The surface covered by this nanobody had three parts: a β-strand, a neighboring group of helices, and the tail at the end of the chain. They belonged to the protein-export protein SecB from Paramagnetospirillum magneticum.

The target had this sequence: MTDAQTPSEDLPQLQVNMQYIKDLSFEIPGAPHSFIEMQGKNPEIPIHVDVNVGNVGANAYEVVLHLKIEALLDGKALFILELAYAGVFTLNLPEEQIHPVLLIECPRLLFPFARNIVADMTRDGGLPPLLLQPLDFVELYRARAAEMNAQQGQA

The binder, a VHH of 123 residues numbered sequentially along the chain, started out as follows: QVQLVETGGGLVQPGGSLRLSCTASGFAIGIYNMNWVRQAPGKGLEWLSRILANTNTTKYADSVKGRFTISRDNAKNTLYLQMNSLQPDDTAVYFCARDPLSLISSPGEFDSWGQGTQVTVSS

This is the structural model for those sequences.
């Protein structure tokens, strides 16, 4: 224990300390009639994704994957699902790599679990299970960086 | 505990220069997008500049472009604002502010602020 940097070659670069549902809500506002209205139709299912990170200790971060899923038929919400799925990660990485790992790799690791929760919740809700397509967190990260480069800030 | 402390303000004559420093504690300054913001007497907040975490790409408000330069020294955990060609309307309290670490956040949504440092430009 005399040099915390000496065992860095043996320490994992990314360690998952815990995972949990931070918040979950699910509703079918038009039930029971909405089940009849869906017969033979394909609702539009936009997915809103965000990732938020907080520091919770020395090199330890809470990463929260936010999913909001609102199934729409002719603009009417058939179901609404909101999930905040979190993990606590310890990073043993060079400082310049921490930002992209927190916003790309960590949510990528959380996503399969969040995807399964969404499928289970829709199935238990009397709906066909919703299996989300994989998200490209690299593309989301790059799109945000491009947006920040193009816009002036606000205060 | 996250803390930002601005220093380097003071009284300067028109046309002069000043360098502000913002020292961070409780987090590594290189992993967050960082900003400078000012508030002139009796006015609202004005965003001035931003430096991005990953690329070190910088952006400036039109009012300060060409005169102000944002930079940081990650080893000293310090953000800088070099201000040149100062004019009386640059008189304000200057703050550094940290963006939330998120994929999608609203512009102007800062999760930490310094206490500010006064810059006064007068003859």
């Amino acid at each position: 224990m005399t040099d915390a940097q000496t065992p860095s070659e043996d320490l994992p670069q990314l360690q998952v300390n815990m995972q949990y549902i931070k918040d979950l809500s699910f509703e079918i506002p038009g039930a029971p009639h909405s089940f009849i209205e869906m017969q033979g139709k394909n609702p539009e299912i936009p997915i809103h994704v965000d990732v938020n990170v907080g520091n919770v200790g020395a090199n330890a971060y809470e990463v929260v994957l936010h999913l909001k899923i609102e199934a729409l038929l002719d603009g009417k919400a058939l179901f609404i699902l909101e999930l905040a799925y979190a993990g606590v990660f310890t990073l043993n990485l060079p400082e310049e790599q921490i930002h992209p790992v927190l916003l790309i790799e960590c949510p990528r690791l959380l996503f399969p679990f969040a995807r399964n929760i969404v499928a289970d919740m829709t199935r238990d809700g009397g709906l066909p299970p919703l299996l989300l397509q994989p998200l490209d967190f690299v593309e989301l990260y790059r799109a945000r960086a491009a947006e920040m480069n193009a816009q002036q800030g606000q205060a | 505990q996250v803390q930002l402390v601005e220093t380097g303000g003071g009284l300067v004559q028109p046309g002069g220069s000043l360098r502000l420093s913002c020292t961070a504690s409780g987090f590594a300054i290189g992993i967050y997008n960082m900003n400078w913001v000012r508030q002139a007497p009796g006015k609202g907040l004005e965003w001035l500049s931003r430096i991005l975490a990953n690329t070190n790409t910088t952006k400036y408000a039109d009012s300060v472009k060409g005169r102000f330069t944002i930079s940081r020294d990650n080893a000293k955990n310090t953000l800088y604002l070099q201000m040149n060609s100062l004019q009386p309307d640059d008189t304000a309290v200057y703050f550094c502010a940290r963006d939330p670490l998120s994929l999608i956040s609203s512009p102007g949504e800062f999760d930490s602020w310094g206490q500010g440092t006064q810059v006064t430009v007068s003859s």

All structures and binding effects here were computed rather than measured, and would need experiments to confirm them.

In the starting model, the binder's CDR3 loop lay along the strand, where its L101 and L103 made backbone-to-backbone hydrogen bonds with target V53 and V51. CDR1 and CDR2 met the helices around target H99 and M148, while the framework touched the tail. Each variant was built on the best design so far and compared with it.

Relative to the starting design, L103D greatly weakened the predicted association with the target. The binder's leucine had rested against target V51, L140 and Y141, bridging strand and helix. With aspartate, no reliable bound arrangement emerged. The likely reason was the cost of stripping water from a charged group to bury it among largely nonpolar neighbors.

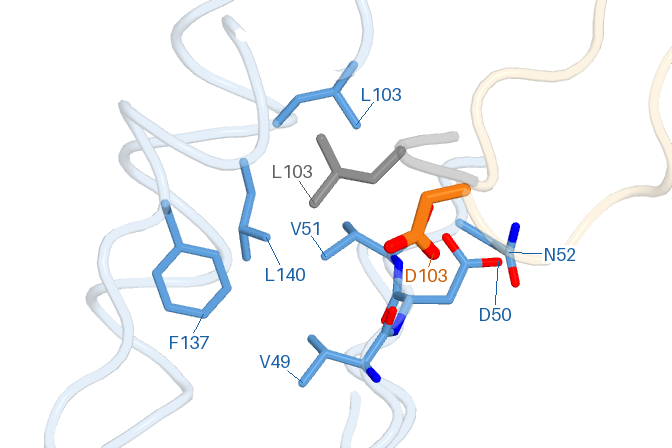
L103D is overlaid on the earlier pose, with the old side chain in gray, the new one in orange, and target residues including V51, F137 and L140 in blue. The close-ups each come from a single predicted structure, whose polar contacts are dashed; the text counts only contacts that most of the models share.

F110Y had essentially no effect on predicted binding. This CDR3 phenylalanine had only grazed target Q154 and A155. Tyrosine settled against Q154 and hydrogen-bonded to its backbone, while binder L103 lost a backbone hydrogen bond to target R144. Gain and loss may have canceled, or a bond to the tail may have been worth little. Phenylalanine stayed.

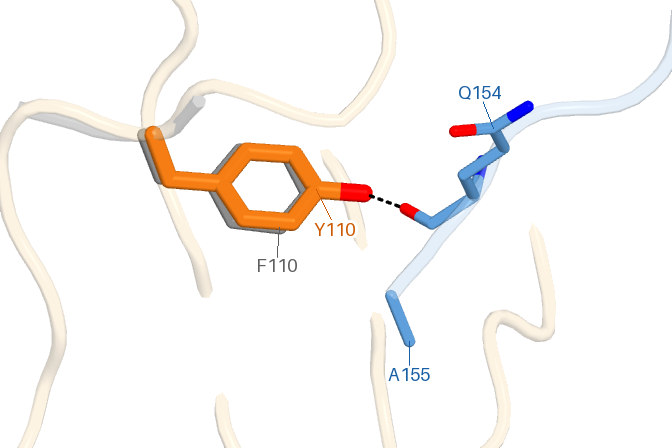
F110Y is shown beside target Q154 and A155.

The predicted effect of A53Y was much weaker binding. The small CDR2 alanine had fitted against target H99, and the tyrosine variant could not be placed with confidence. A space suited to a methyl group probably had no room for an aromatic ring.

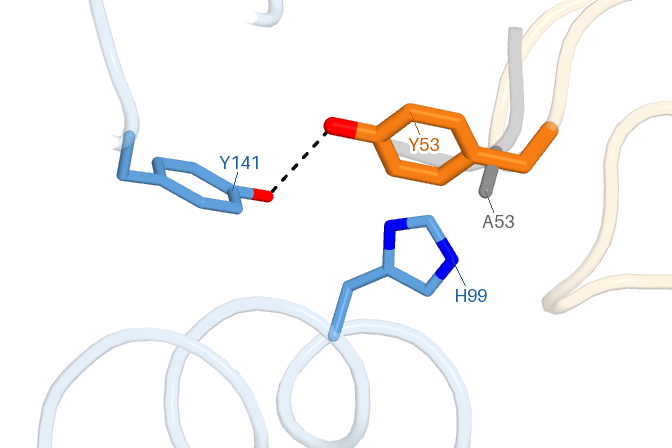
A53Y is shown with target H99 and Y141.

The computed effect of T57H on binding was strongly detrimental. The threonine, also in CDR2, had leaned on target N149, and histidine left the binder's position uncertain. Its broader ring may have fitted poorly against that helix.

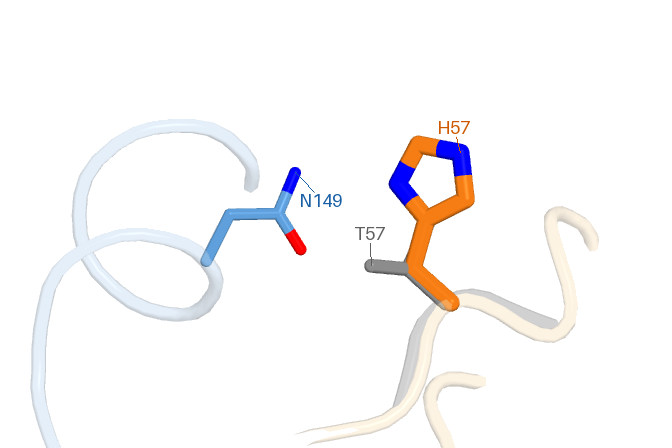
T57H is overlaid on the earlier pose beside target N149.

When G26F was introduced, modelled binding was sharply weakened. This CDR1 glycine had scarcely reached target N55, so its contacts did not explain why the variant lacked a convincing pose. Glycine allows backbone angles that other residues resist, and the loop's shape may have depended on that.

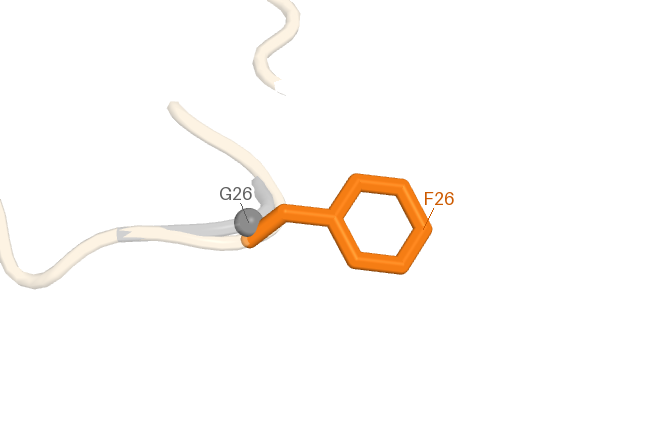
G26F is overlaid on the earlier pose, with no target residue near enough to be drawn.

For R50T, the computed result was far weaker binding. The CDR2 arginine had lain against target M148 and hydrogen-bonded to the backbones of M148 and Q151. Threonine gave no dependable complex, plausibly because it was too short to make those contacts and nothing else in this variant made up for them.

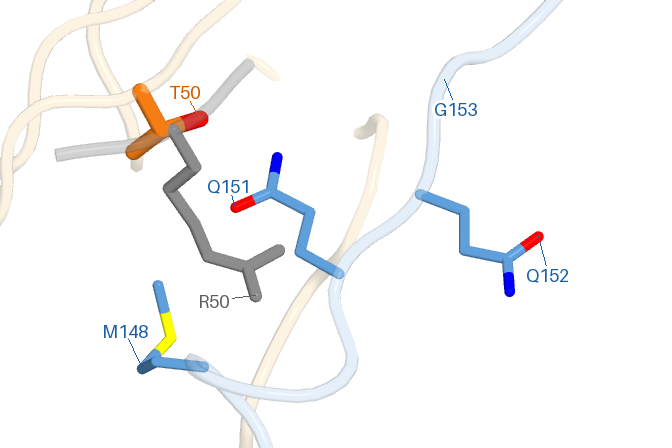
R50T is shown with target M148, Q151, Q152 and G153.

Relative to the starting design, still the best so far, L52F greatly weakened the predicted association. The CDR2 leucine had nestled against target M148, whereas the phenylalanine variant found no trustworthy placement. Both side chains are hydrophobic, which suggested a problem of size or shape.

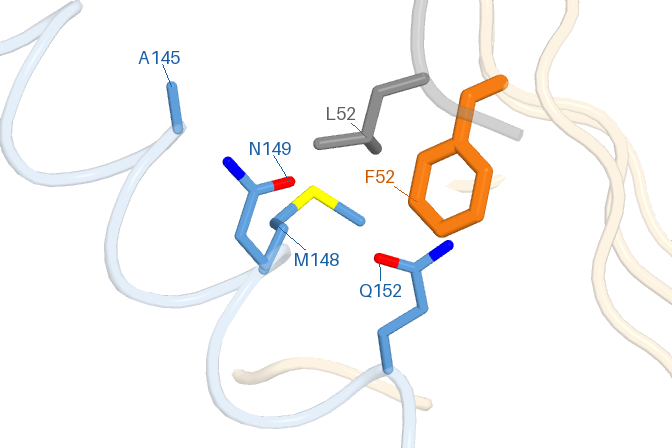
L52F is shown with target A145, M148, N149 and Q152.

A28S made no appreciable difference to predicted binding. Alanine in CDR1 had just brushed target E95, and serine formed a hydrogen bond with it. At the edge of an interface, such a bond may merely replace one with water. The change was not kept.

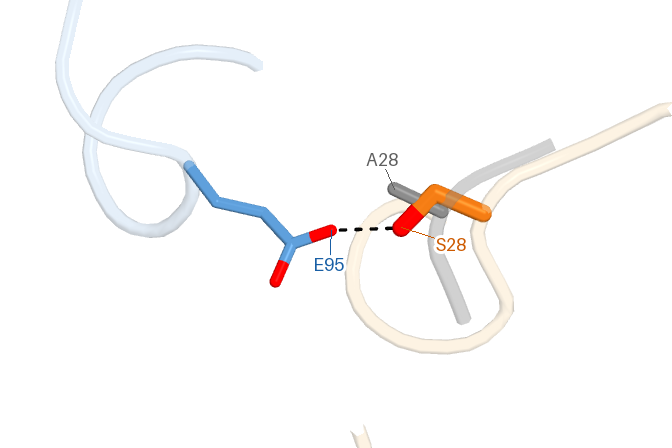
A28S is shown beside target E95.

The predicted effect of I104S was stronger binding, and this variant became the best design so far. The CDR3 isoleucine had pressed against target D50 and bonded to it through the binder's backbone. Serine kept both contacts and added a side-chain hydrogen bond, a hydroxyl being a more natural partner for a carboxylate.

Nearby, binder S102 traded simple packing against target N52 for hydrogen bonds to N52 and the V51 backbone, while binder L103 lost its backbone bond to target R144. The benefit may therefore have come from a better polar fit along the whole strand.

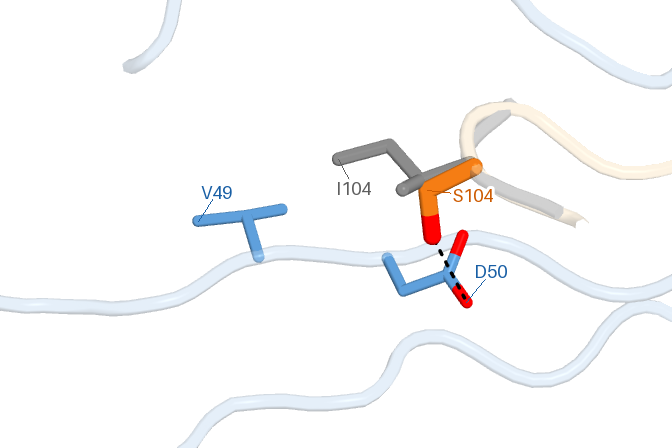
I104S is shown with target V49 and D50.

On that new background, the predicted effect of N54F/T57S was severely detrimental. In CDR2, N54 had sat against target P100, while T57 by now only skimmed target N149. The variant had no well-defined bound position. Crowding by phenylalanine was one possible cause, but neither change was tested alone.

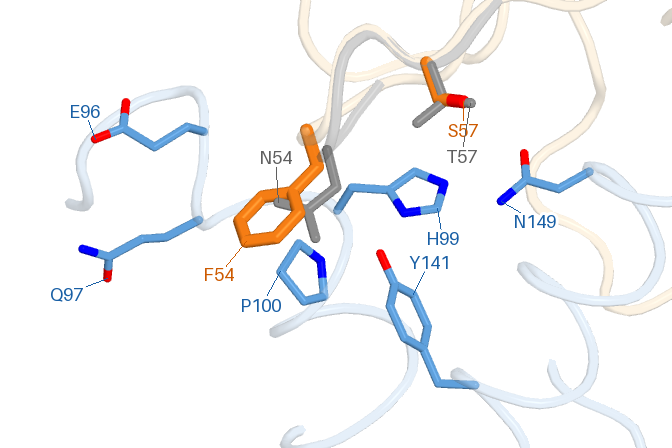
N54F/T57S is overlaid on the earlier pose near target residues including H99, P100 and N149.

When R50N/S105L was introduced, predicted binding improved, and both changes joined I104S in the best design so far. Binder S105 had hydrogen-bonded to target R144. Leucine instead lay against R144 and E147, whose charged tips sit on hydrocarbon stems that can support a nonpolar neighbor. Target R144 also gained a salt bridge with binder D99 and a hydrogen bond with the backbone of binder S104.

Meanwhile, asparagine at binder position 50 gave up the arginine's hold on target M148 and made only glancing contact with N149. Binder L52 lost its packing with target M148, as did binder W47 with target Q154. Given the result for R50T, the new arrangement around R144 may have paid for losing the arginine, although the two changes could not be credited separately.

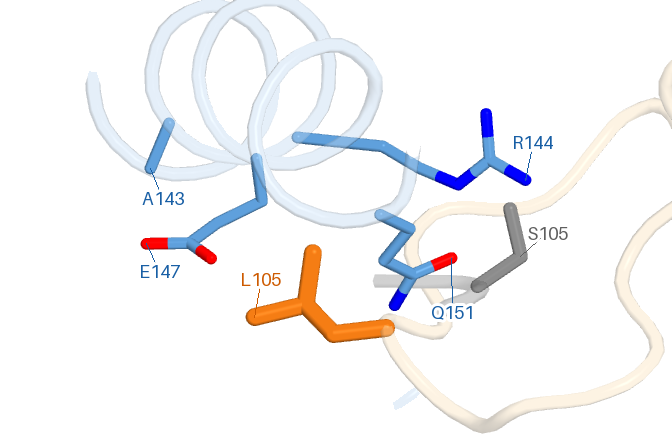
S105L is shown with the old binder laid onto the new pose, beside target A143, R144, E147 and Q151.

K59Q/S102M was computed to give much weaker binding. In CDR2, K59 had rested on target N149, and in CDR3, S102 had hydrogen-bonded to target V51, N52 and R144. No credible complex was obtained after the changes. Methionine removed a hydroxyl and added bulk beside the strand, a reasonable explanation, though losing the lysine could also have mattered.

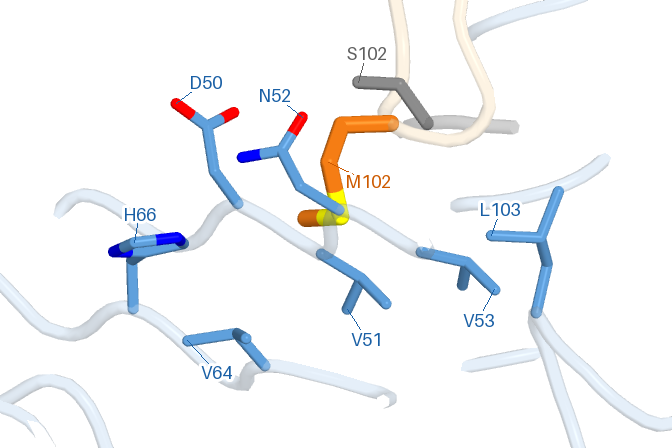
S102M is overlaid on the earlier pose among target residues including V51, N52 and V53.

Relative to the best design so far, N33R/A53N greatly weakened the modelled association. N33 in CDR1 had lightly touched target H99 and R144, and binder A53 had still abutted H99. The variant's placement was unreliable. Arginine might have repelled target R144, and asparagine, like tyrosine before it, might have been too large for position 53.

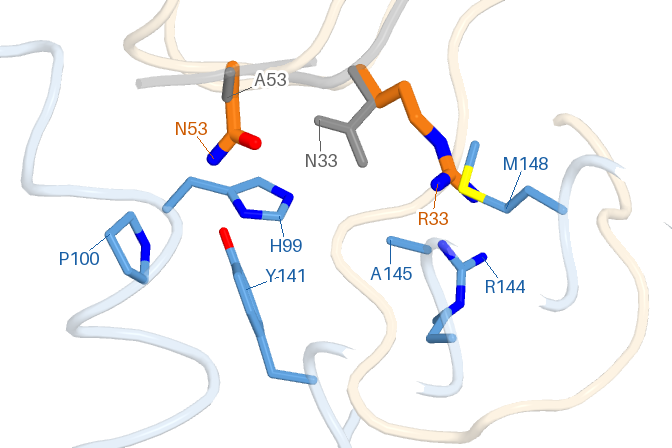
N33R/A53N is overlaid on the earlier pose near target residues including H99, Y141 and R144.

L52T weakened predicted binding, though less drastically. By this stage, the binder's leucine made only marginal contact with target A145, and threonine made no consistent contact at all. So small a difference hardly explained the result. Taken with L52F, it suggested that leucine's particular shape mattered, perhaps in supporting the binder's own loops.

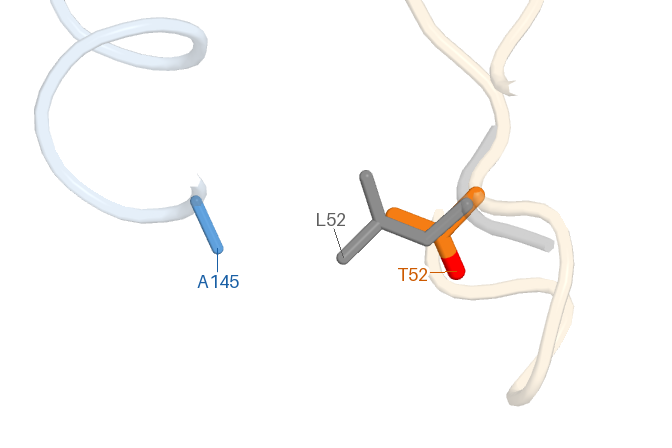
L52T is shown beside target A145.

The expected effect of N33D/L105G was far weaker binding. Aspartate at binder position 33 only grazed target H99, glycine lost the leucine's contacts with target R144 and E147, and the salt bridge from binder D99 to R144 disappeared. Binder S104 renewed its contacts with target D50, and binder P107 met target M148, but these gains did not compensate. The pattern pointed to the importance of the R144 region, without separating glycine's effect from that of the added charge.

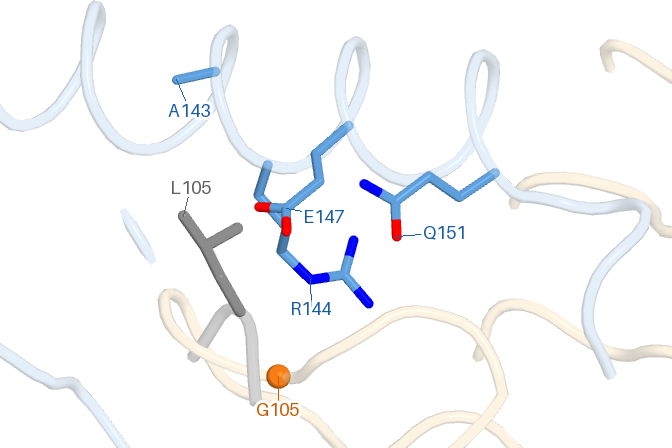
L105G is shown with target A143, R144, E147 and Q151.

The predicted effect of S102Y on binding was highly detrimental. The binder's serine had used its hydroxyl to engage target N52 and the V51 backbone, and its own backbone to engage target R144. Tyrosine yielded no secure pose. It also carries a hydroxyl, but at the far end of a ring, so this single change supported the idea that the position needed a small residue.

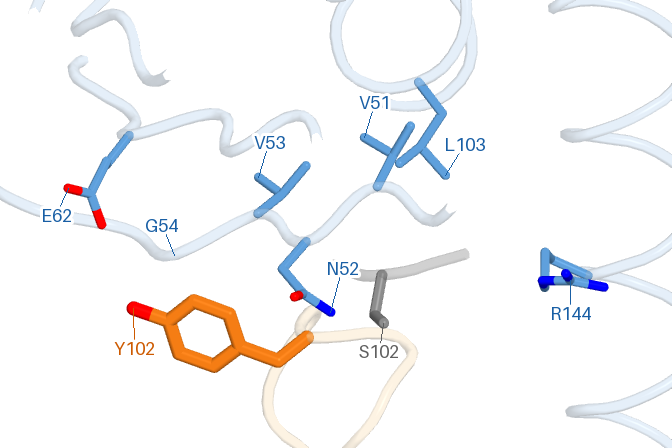
S102Y is shown among target residues including V51, N52, V53 and R144.

When N50E/S104Y was introduced, computed binding was greatly weakened. Binder N50 had hardly touched target N149, and the backbone of binder S104 had bonded to target R144. The resulting model was too uncertain to assign new contacts. Tyrosine may have disturbed the CDR3 loop, consistent with serine outperforming the bulkier isoleucine, but glutamate's charge could have contributed too.

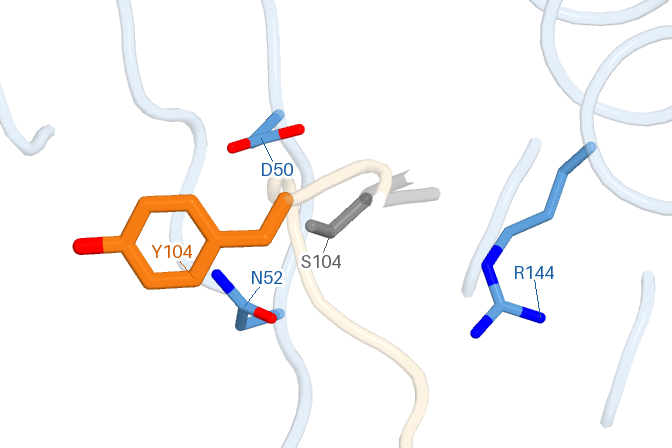
S104Y is overlaid on the earlier pose beside target D50, N52 and R144.

For G30I/L103F, the computed result was far weaker binding. G30 in CDR1 had made faint contact with target E95, while binder L103 had been tucked among target V51, L140, Y141 and the target's own L103. The variant could not be positioned reliably. Phenylalanine may have overfilled that pocket, or isoleucine may have strained CDR1.

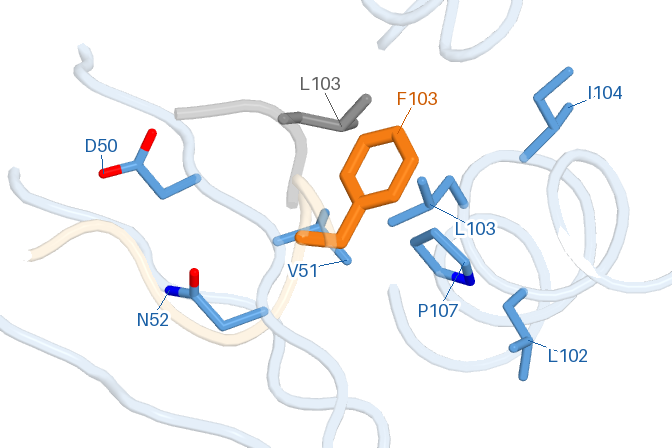
L103F is overlaid on the earlier pose among target residues including V51, L102, L103 and I104.

The best design overall thus carried R50N/I104S/S105L. It was predicted to bind far better than the starting nanobody, and its interface was modelled with confidence.

Its sequence was: QVQLVETGGGLVQPGGSLRLSCTASGFAIGIYNMNWVRQAPGKGLEWLSNILANTNTTKYADSVKGRFTISRDNAKNTLYLQMNSLQPDDTAVYFCARDPLSLSLSPGEFDSWGQGTQVTVSS

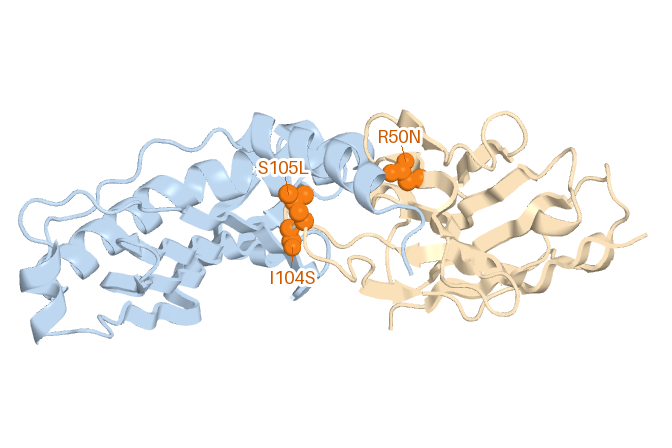
The whole final complex is shown with the target in pale blue, the binder in pale orange, and the side chains of R50N/I104S/S105L as orange spheres.

What the predictions favored on this target was a CDR3 that held strand and helix together. Binder L101 and L103 paired their backbones with target V53 and V51, with the leucine at 103 filling a hydrophobic pocket. Small, polar serines suited binder positions 102 and 104. Target R144 was held by a salt bridge from binder D99, by backbone hydrogen bonds from those serines, and by a leucine at 105 that also reached target E147.

Around that core, the favored binder kept I31 against target E95 and I98, a small alanine at 53 against H99, and N54 against P100, with binder K59 and W47 reaching target N149 and Q152. Leucine was preferred at 52, and the arginine at 50 was dispensable when replaced by asparagine alongside S105L. The predictions argued against charge at binder position 103, against aromatic bulk at 26, 52, 53 or 102, against histidine at 57, and against counting on an extra hydrogen bond at the rim to strengthen binding.